# Reshaping a minibinder for a DUF6950 protein

The target was a DUF6950 domain-containing protein from Ascidiaceihabitans.

Target sequence: MTFTRLPDWRKHLLAYLQQTARTPFEEGLNDCALFVAGGVLAMTGHDFAAPYRGQYSTTVGGMRLLRDNGFADHIALAKSHLPTKPLAFANVGDAAVMPSSDGPALGIVQGPNVYVLAPSGLAHLPLTNATEILGV

Starting binder sequence: FNEKFNTKKEKINYIQILIDRIKQLREEFIKEFTQFIKDGTEDIVIEDLIKQFIETVFFRLDLIVITIRMN

In silico complex, binder last:
Amino acid sequence: MTFTRLPDWRKHLLAYLQQTARTPFEEGLNDCALFVAGGVLAMTGHDFAAPYRGQYSTTVGGMRLLRDNGFADHIALAKSHLPTKPLAFANVGDAAVMPSSDGPALGIVQGPNVYVLAPSGLAHLPLTNATEILGV
Amino acid sequence: FNEKFNTKKEKINYIQILIDRIKQLREEFIKEFTQFIKDGTEDIVIEDLIKQFIETVFFRLDLIVITIRMN
């Protein structure tokens, strides 16, 4: 399954990132697992995380819901909806799989950086750290 | 950056892919910028387009430099 970007996807993505930066971190509403799905929703109108949004309030609860639906983690969910592509072809708005001390995280490509949502807020990491790119 | 090259030919081919991608990015930028001007797009969105184009081209140039330095 592939999603198509809306004509005004840049405006929608900019607005989403600004809103996310001002929104408190909250498991099940504005968290690490939902961040990229929210970006895809903004850019395409499709929310691949819709079955999970608002359905959990803890990290463990979210992981349980994913596993009950056949996904090992939120990255597996994203990969079931988004095609992989080489780093050379990464574009603004694509998703990136980023290594971290707590395991792989998902972020949104913005130029030479990837934005990742953590409990402390939006952070950015170098795009060269990405292990996979998922096309939006 | 996790690319590995077993031969010099693979390394040169990867650099060519990056150069071709830069050419494609230029064409996409021209097309998109022209459409934004025609449509009267908001300045903040046009500024983002220009910024992202500059940064994504420089990112590919950085990848080329990294690739040249690999053994």

All structures and binding outcomes described here were predicted by computation, and none was measured.

## Around the target's A88–N91 loop

The first candidate made one swap in the binder's first helix, R21→H, and it was expected to hurt badly. The arginine had rested against target F89 and hydrogen-bonded to target N91. With histidine, the binder could no longer be placed reliably on the target. Perhaps the shorter, mostly neutral ring was a poor substitute for arginine's reach and charge.

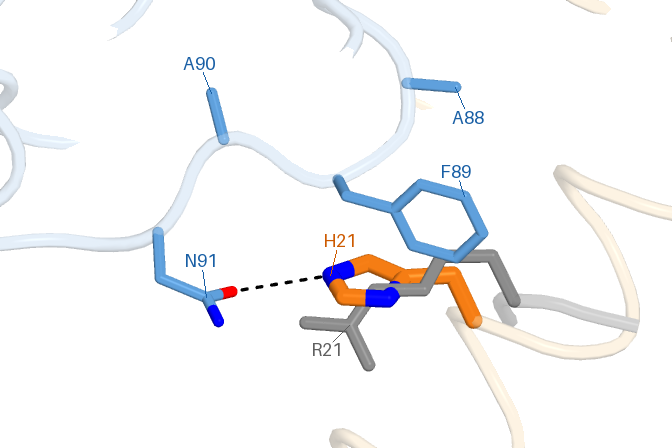
R21→H beside target A88, F89, A90 and N91, with the old side chain in gray, the new one in orange and the target's residues in blue. Dashes in these pictures mark polar contacts in a single prediction; only those that persist from model to model count as bonds in the text.

Again from the starting design came I17→Y, I44→Y and L49→Q, together expected to hurt severely. Binder I17 had leaned on target F89 and L49 on target R10, while I44 only grazed target L14 and Q18. No dependable complex emerged, and the effects of added bulk and added polarity could not be separated.

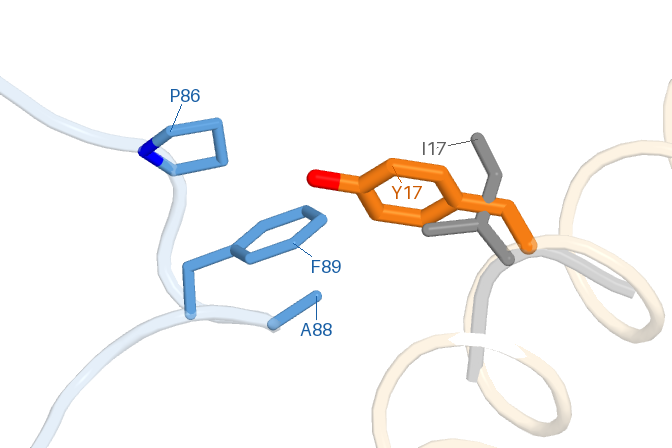
I17→Y, overlaid on the earlier design's pose, near target P86, A88 and F89.

The combination of R21→Q, L25→Q and R60→A was expected to hurt a great deal. It removed both arginines that held the target loop, including R60, which had hydrogen-bonded to the backbone of target A88 and A90. Binder L25 had scarcely reached target N91. The binding position became uncertain, and the starting design remained the current lead.

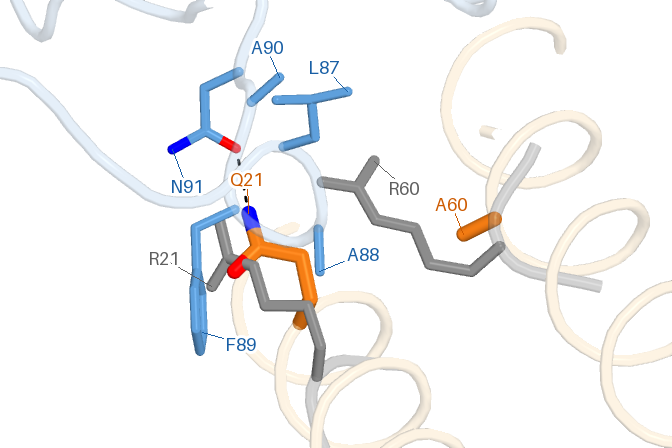
R21→Q and R60→A along the target loop from L87 to N91.

On its own, R60→F in the second helix was expected to help. The binder gave up that arginine's backbone hydrogen bonds and laid a ring against target A88. Binder Y14 and R21 also closed in on A88, with R21 now bonding to its backbone. Plausibly, the small alanine suited a nonpolar cover while R21 took over the polar work. This became the current lead.

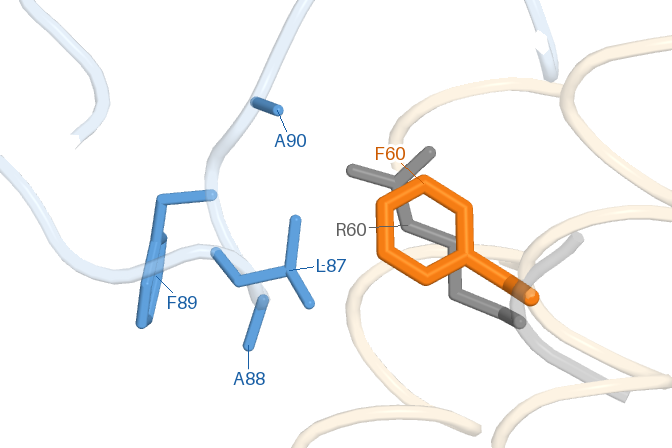
R60→F next to target L87, A88, F89 and A90.

Repeated on this new background, R21→H was expected to hurt greatly. Histidine still touched target A88 and F89 and bonded to A90 and N91, but lacked the bond to the A88 backbone. Farther away, binder I44 and V45 lost their hold on target L14, R10 and K11, although binder Q52 gained a bond to R10. The shorter side chain may have shifted how the whole binder sat.

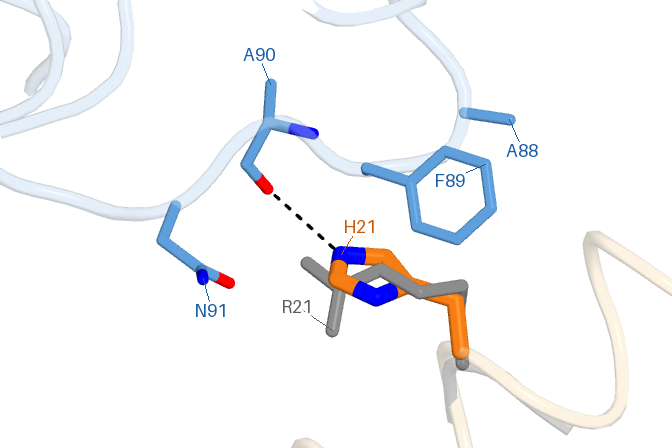
R21→H with target A88, F89, A90 and N91.

## Along the target's R10–Q18 helix and its neighbours

The next candidate carried I44→E, a swap expected to hurt. Glutamate kept isoleucine's contact with target L14 and added a hydrogen bond to target Q18. However, binder Q52 stopped packing against target Q110 and lost its bond to the G111 backbone. A local gain had apparently come at a cost farther along the binder's helix, and the swap was dropped.

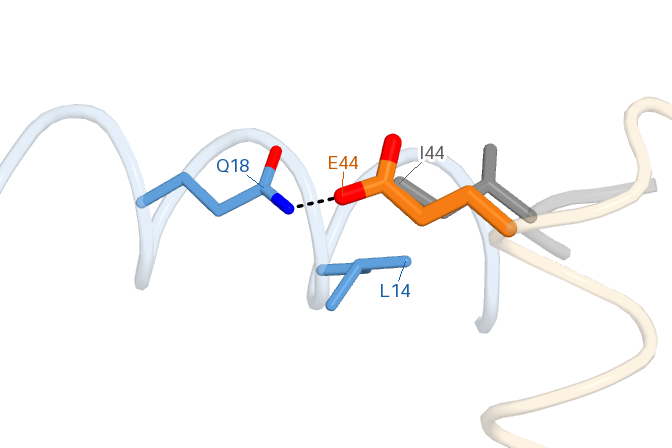
I44→E facing target L14 and Q18.

When I44→E came with Q52→T and T56→S, the set was expected to help. Binder E44 again met target L14 and Q18. T52 kept the contact with target V92 but hydrogen-bonded to target R10 in place of Q110 and G111, while S56 only brushed the surface. Since I44→E alone had fared worse, the benefit probably depended on one or both companions. All three entered the current lead.

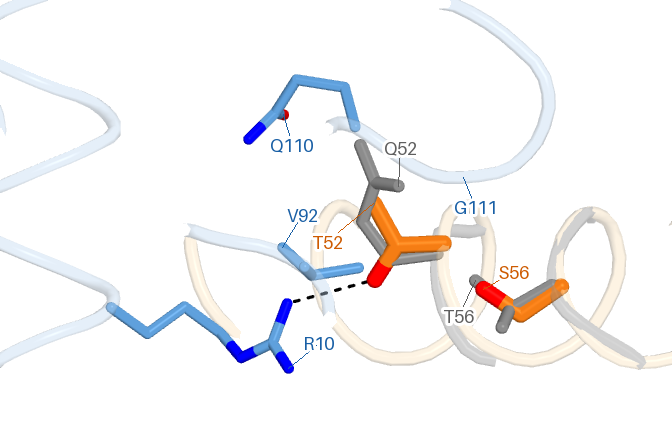
Q52→T and T56→S among target R10, V92, Q110 and G111.

A candidate with E32→Q, D48→R and F59→L was expected to hurt sharply. Binder E32 and D48 had both formed salt bridges with target R10, and F59 had covered target P112, L127 and T128. No trustworthy arrangement was found. Neutralizing one acid and reversing the other's charge beside an arginine was a likely cause, though the smaller residue at 59 could have contributed.

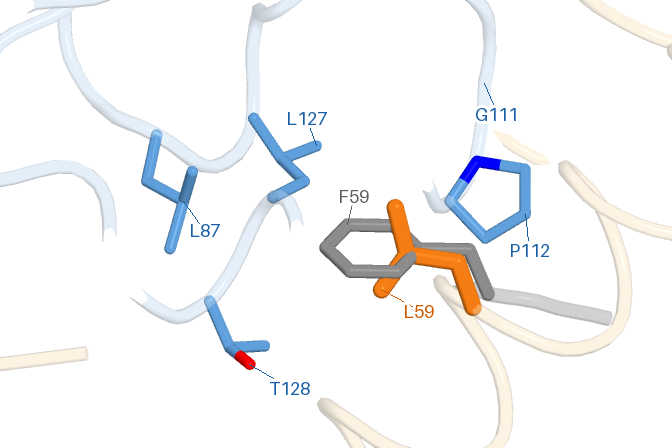
F59→L near target L87, P112, L127 and T128.

Next came F1→L, E44→F and L49→D, which were expected to hurt heavily. Binder F1 had made a backbone hydrogen bond with target T128, E44 had bonded to target Q18, and L49 had lain against target R10. The binder's placement was now unresolved. An acid near R10 might sound attractive, but aspartate also removed leucine's nonpolar surface, and phenylalanine could not replace the bond to Q18.

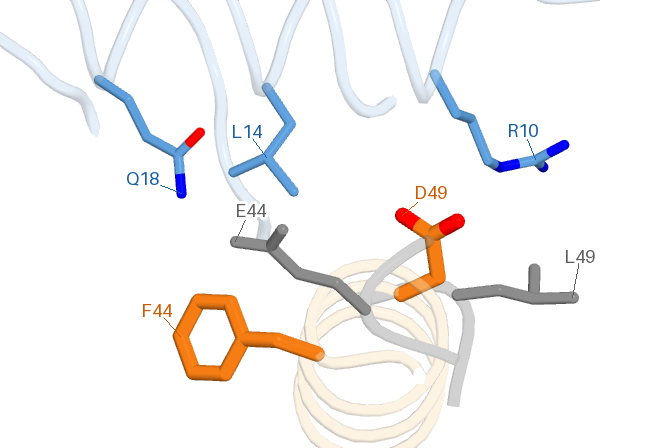
E44→F and L49→D alongside target R10, L14 and Q18.

Together, R21→N, E42→D and D48→Y were expected to hurt. Binder N21 still reached target A88 and F89 but lost the bonds to A90 and N91, and the shorter D42 gave up the salt bridge to target K11. Y48 exchanged a salt bridge with target R10 for packing across R10, L14 and Q110, plus a hydrogen bond to Q110. The losses may have outweighed anything the tyrosine offered.

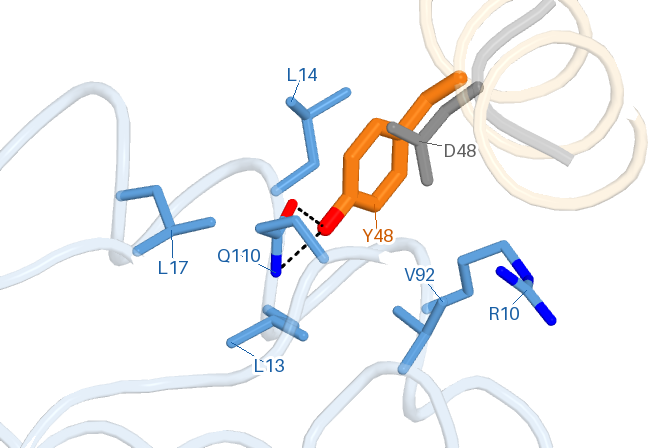
D48→Y amid target R10, L14, V92 and Q110.

## Across the binding face and its margins

The swaps R21→V, F36→Q and E55→Y were expected to hurt by a wide margin. Valine had no side-chain means of making R21's hydrogen bonds to the target loop. Binder F36 had also sat against target R10, and E55 against target P112. With three parts of the interface altered and no credible complex to inspect, no single swap could be blamed.

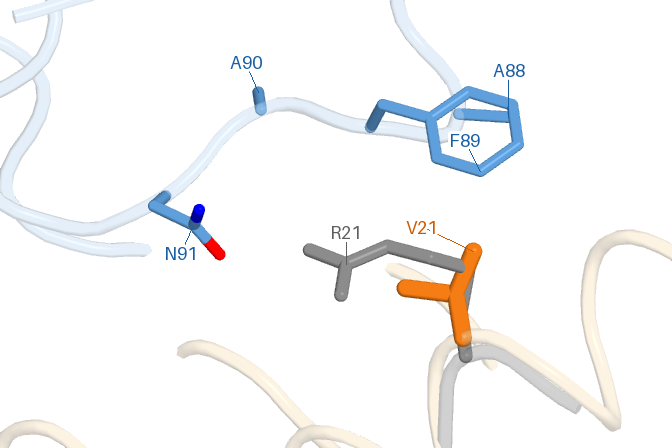
R21→V, superimposed on the earlier design's pose, beside target A88 through N91.

Combining F1→L, E32→S and L49→F was expected to hurt badly. The binder found no clear seat. F1's bond to target T128 had used the backbone, which leucine could in principle supply too. The other swaps disturbed the surroundings of target R10, removing a salt-bridge partner and enlarging a packing partner, so they seemed the likelier causes.

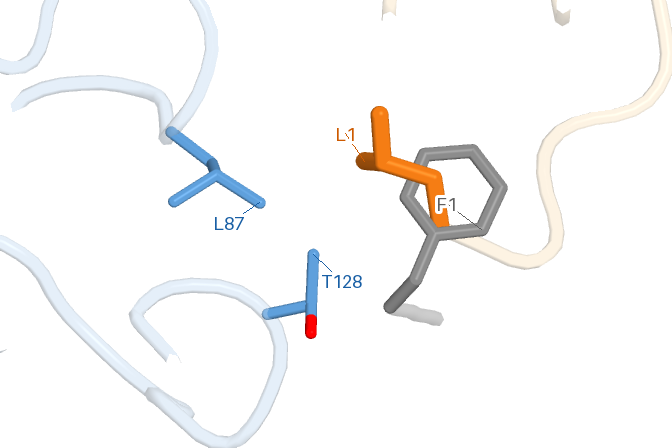
F1→L near target L87 and T128.

Another candidate brought R21→H, T52→Q and L61→K, a trio expected to hurt severely. It replaced the arginine on the target loop and the threonine bonded to target R10, along with a leucine that had no lasting contact with the target. The modelled placement was too uncertain to reveal new contacts.

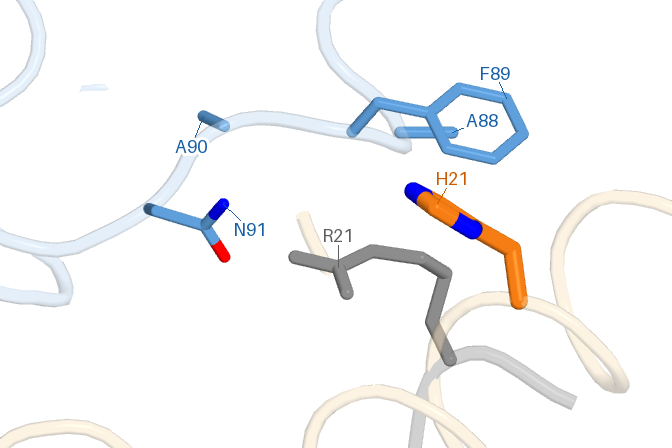
R21→H, laid over the earlier design's pose, with target A88, F89, A90 and N91.

Tested alone, L61→K was expected to hurt greatly. The binder lost its well-defined position even though L61 had not steadily touched the target, so direct contacts did not explain the result. One possibility was that this leucine helped hold the binder's own helices together, a job poorly suited to a charged lysine.

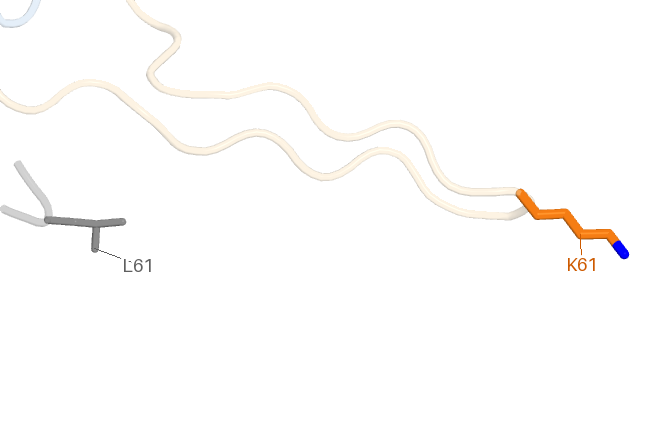
L61→K on the earlier design's pose, with no target residue close enough to draw.

The single swap F59→Q was expected to hurt. Glutamine still touched target P112 and L127 but no longer reached T128. A patch built largely from proline and leucine probably preferred a broad aromatic face to a polar amide. The current lead still dated from the swaps at 44, 52 and 56.

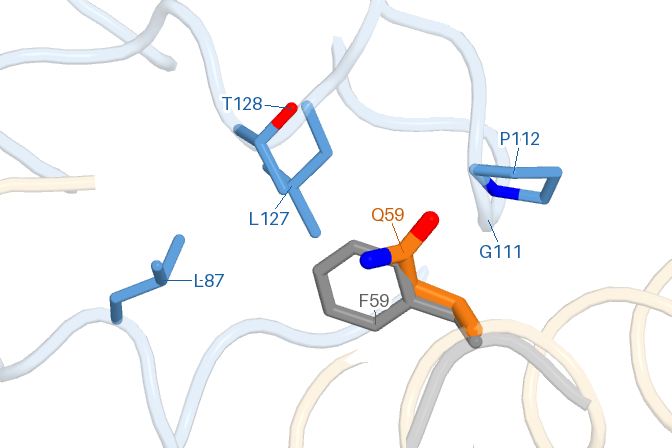
F59→Q with target L87, P112, L127 and T128.

With R21→N, D48→E and M70→Q, the changes were expected to hurt a great deal. Binder position 48 kept the charge that had paired with target R10, though on a longer arm, and M70 had made no persistent target contact. No reliable complex was predicted. Losing R21's hold on the target loop was the natural suspect, but this candidate did not isolate it.

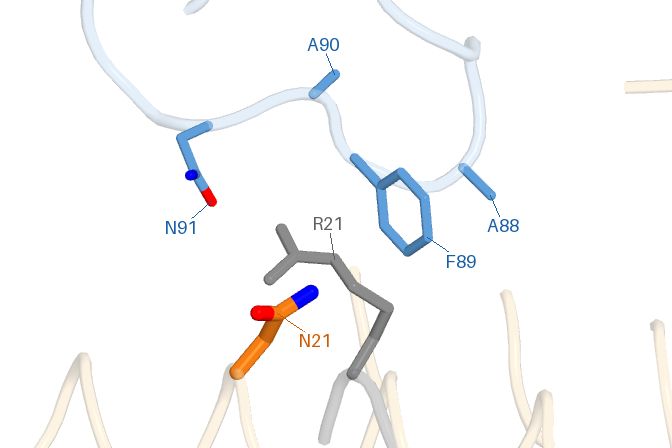
R21→N by target A88, F89, A90 and N91.

Then came I19→K, D48→Y and F58→G, jointly expected to help. Binder Y48 again traded the salt bridge for packing over target R10, L14 and Q110 and a hydrogen bond to Q110, this time with R21 in place. Binder E42 and V45 lost some packing on target K11 and R10, respectively. Positions 19 and 58 had no stable target contact before or after, so the broad ring was the most visible explanation, though an unproven one. This became the current lead.

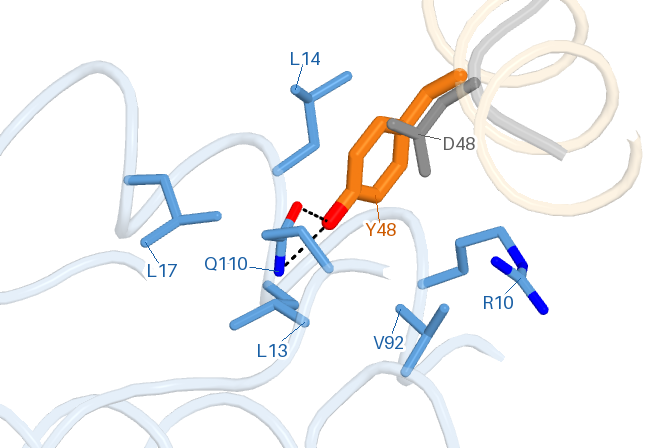
D48→Y with target R10, L13, L14, L17, V92 and Q110.

Adding R21→H, E28→D and L61→K was expected to hurt sharply. Of the replaced residues, only R21 had consistently touched the target, and the new binder had no dependable position. Both R21→H and L61→K had already been costly alone, so little could be learned about E28→D. None of these swaps was kept.

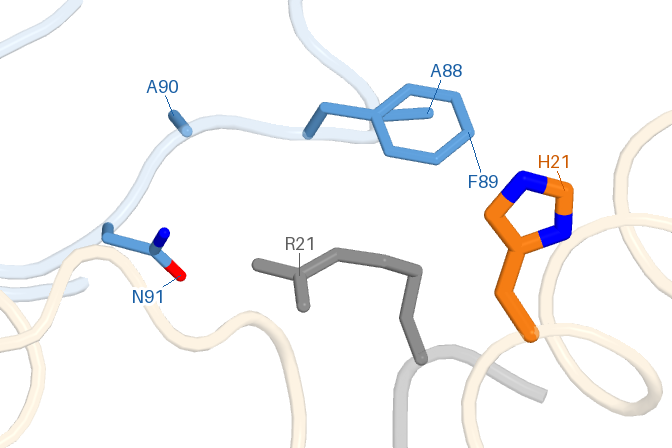
R21→H, placed on the earlier design's pose, near target A88 through N91.

## The interface as a whole

The best design carried R60→F, then I44→E, Q52→T and T56→S, then I19→K, D48→Y and F58→G. Together these were expected to help greatly relative to the start, and the interface was predicted with confidence.

Final binder sequence: FNEKFNTKKEKINYIQILKDRIKQLREEFIKEFTQFIKDGTEDEVIEYLIKTFIESVGFFLDLIVITIRMN

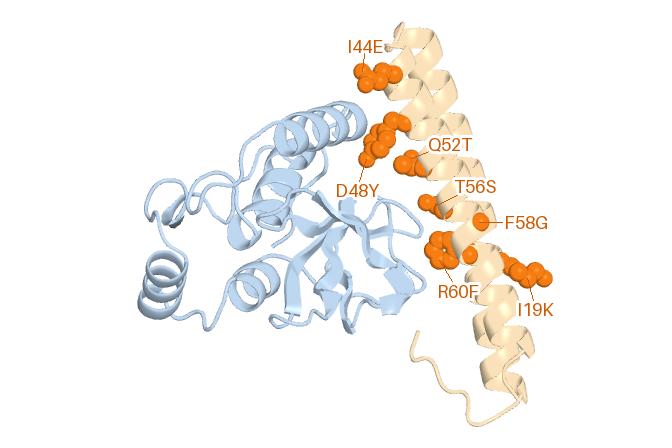
The final complex, with the target in pale blue, the binder in pale orange and the side chains that differ from the start as orange spheres.

At the target's A88–N91 loop, the predictions favored arginine at binder position 21 for hydrogen bonding, and phenylalanine over arginine at 60. Binder Y14, I17 and L18 completed the cover over target A88 and F89. On the nonpolar patch around target L87, P112 and L127, they favored phenylalanine over glutamine at binder position 59.

Around target R10, the preferred design combined an acid at binder position 32, nonpolar side chains at 36 and 49, tyrosine at 48 and a hydrogen-bonding threonine at 52. That evidence came from grouped swaps, and glutamate at 44 was favored only in company.

The predictions argued most clearly against replacing binder R21, since every candidate that did so fell behind. They also disfavored combinations that removed the acid at 32 or the leucine at 49, and lysine at 61, where leucine appeared to matter without steadily touching the target.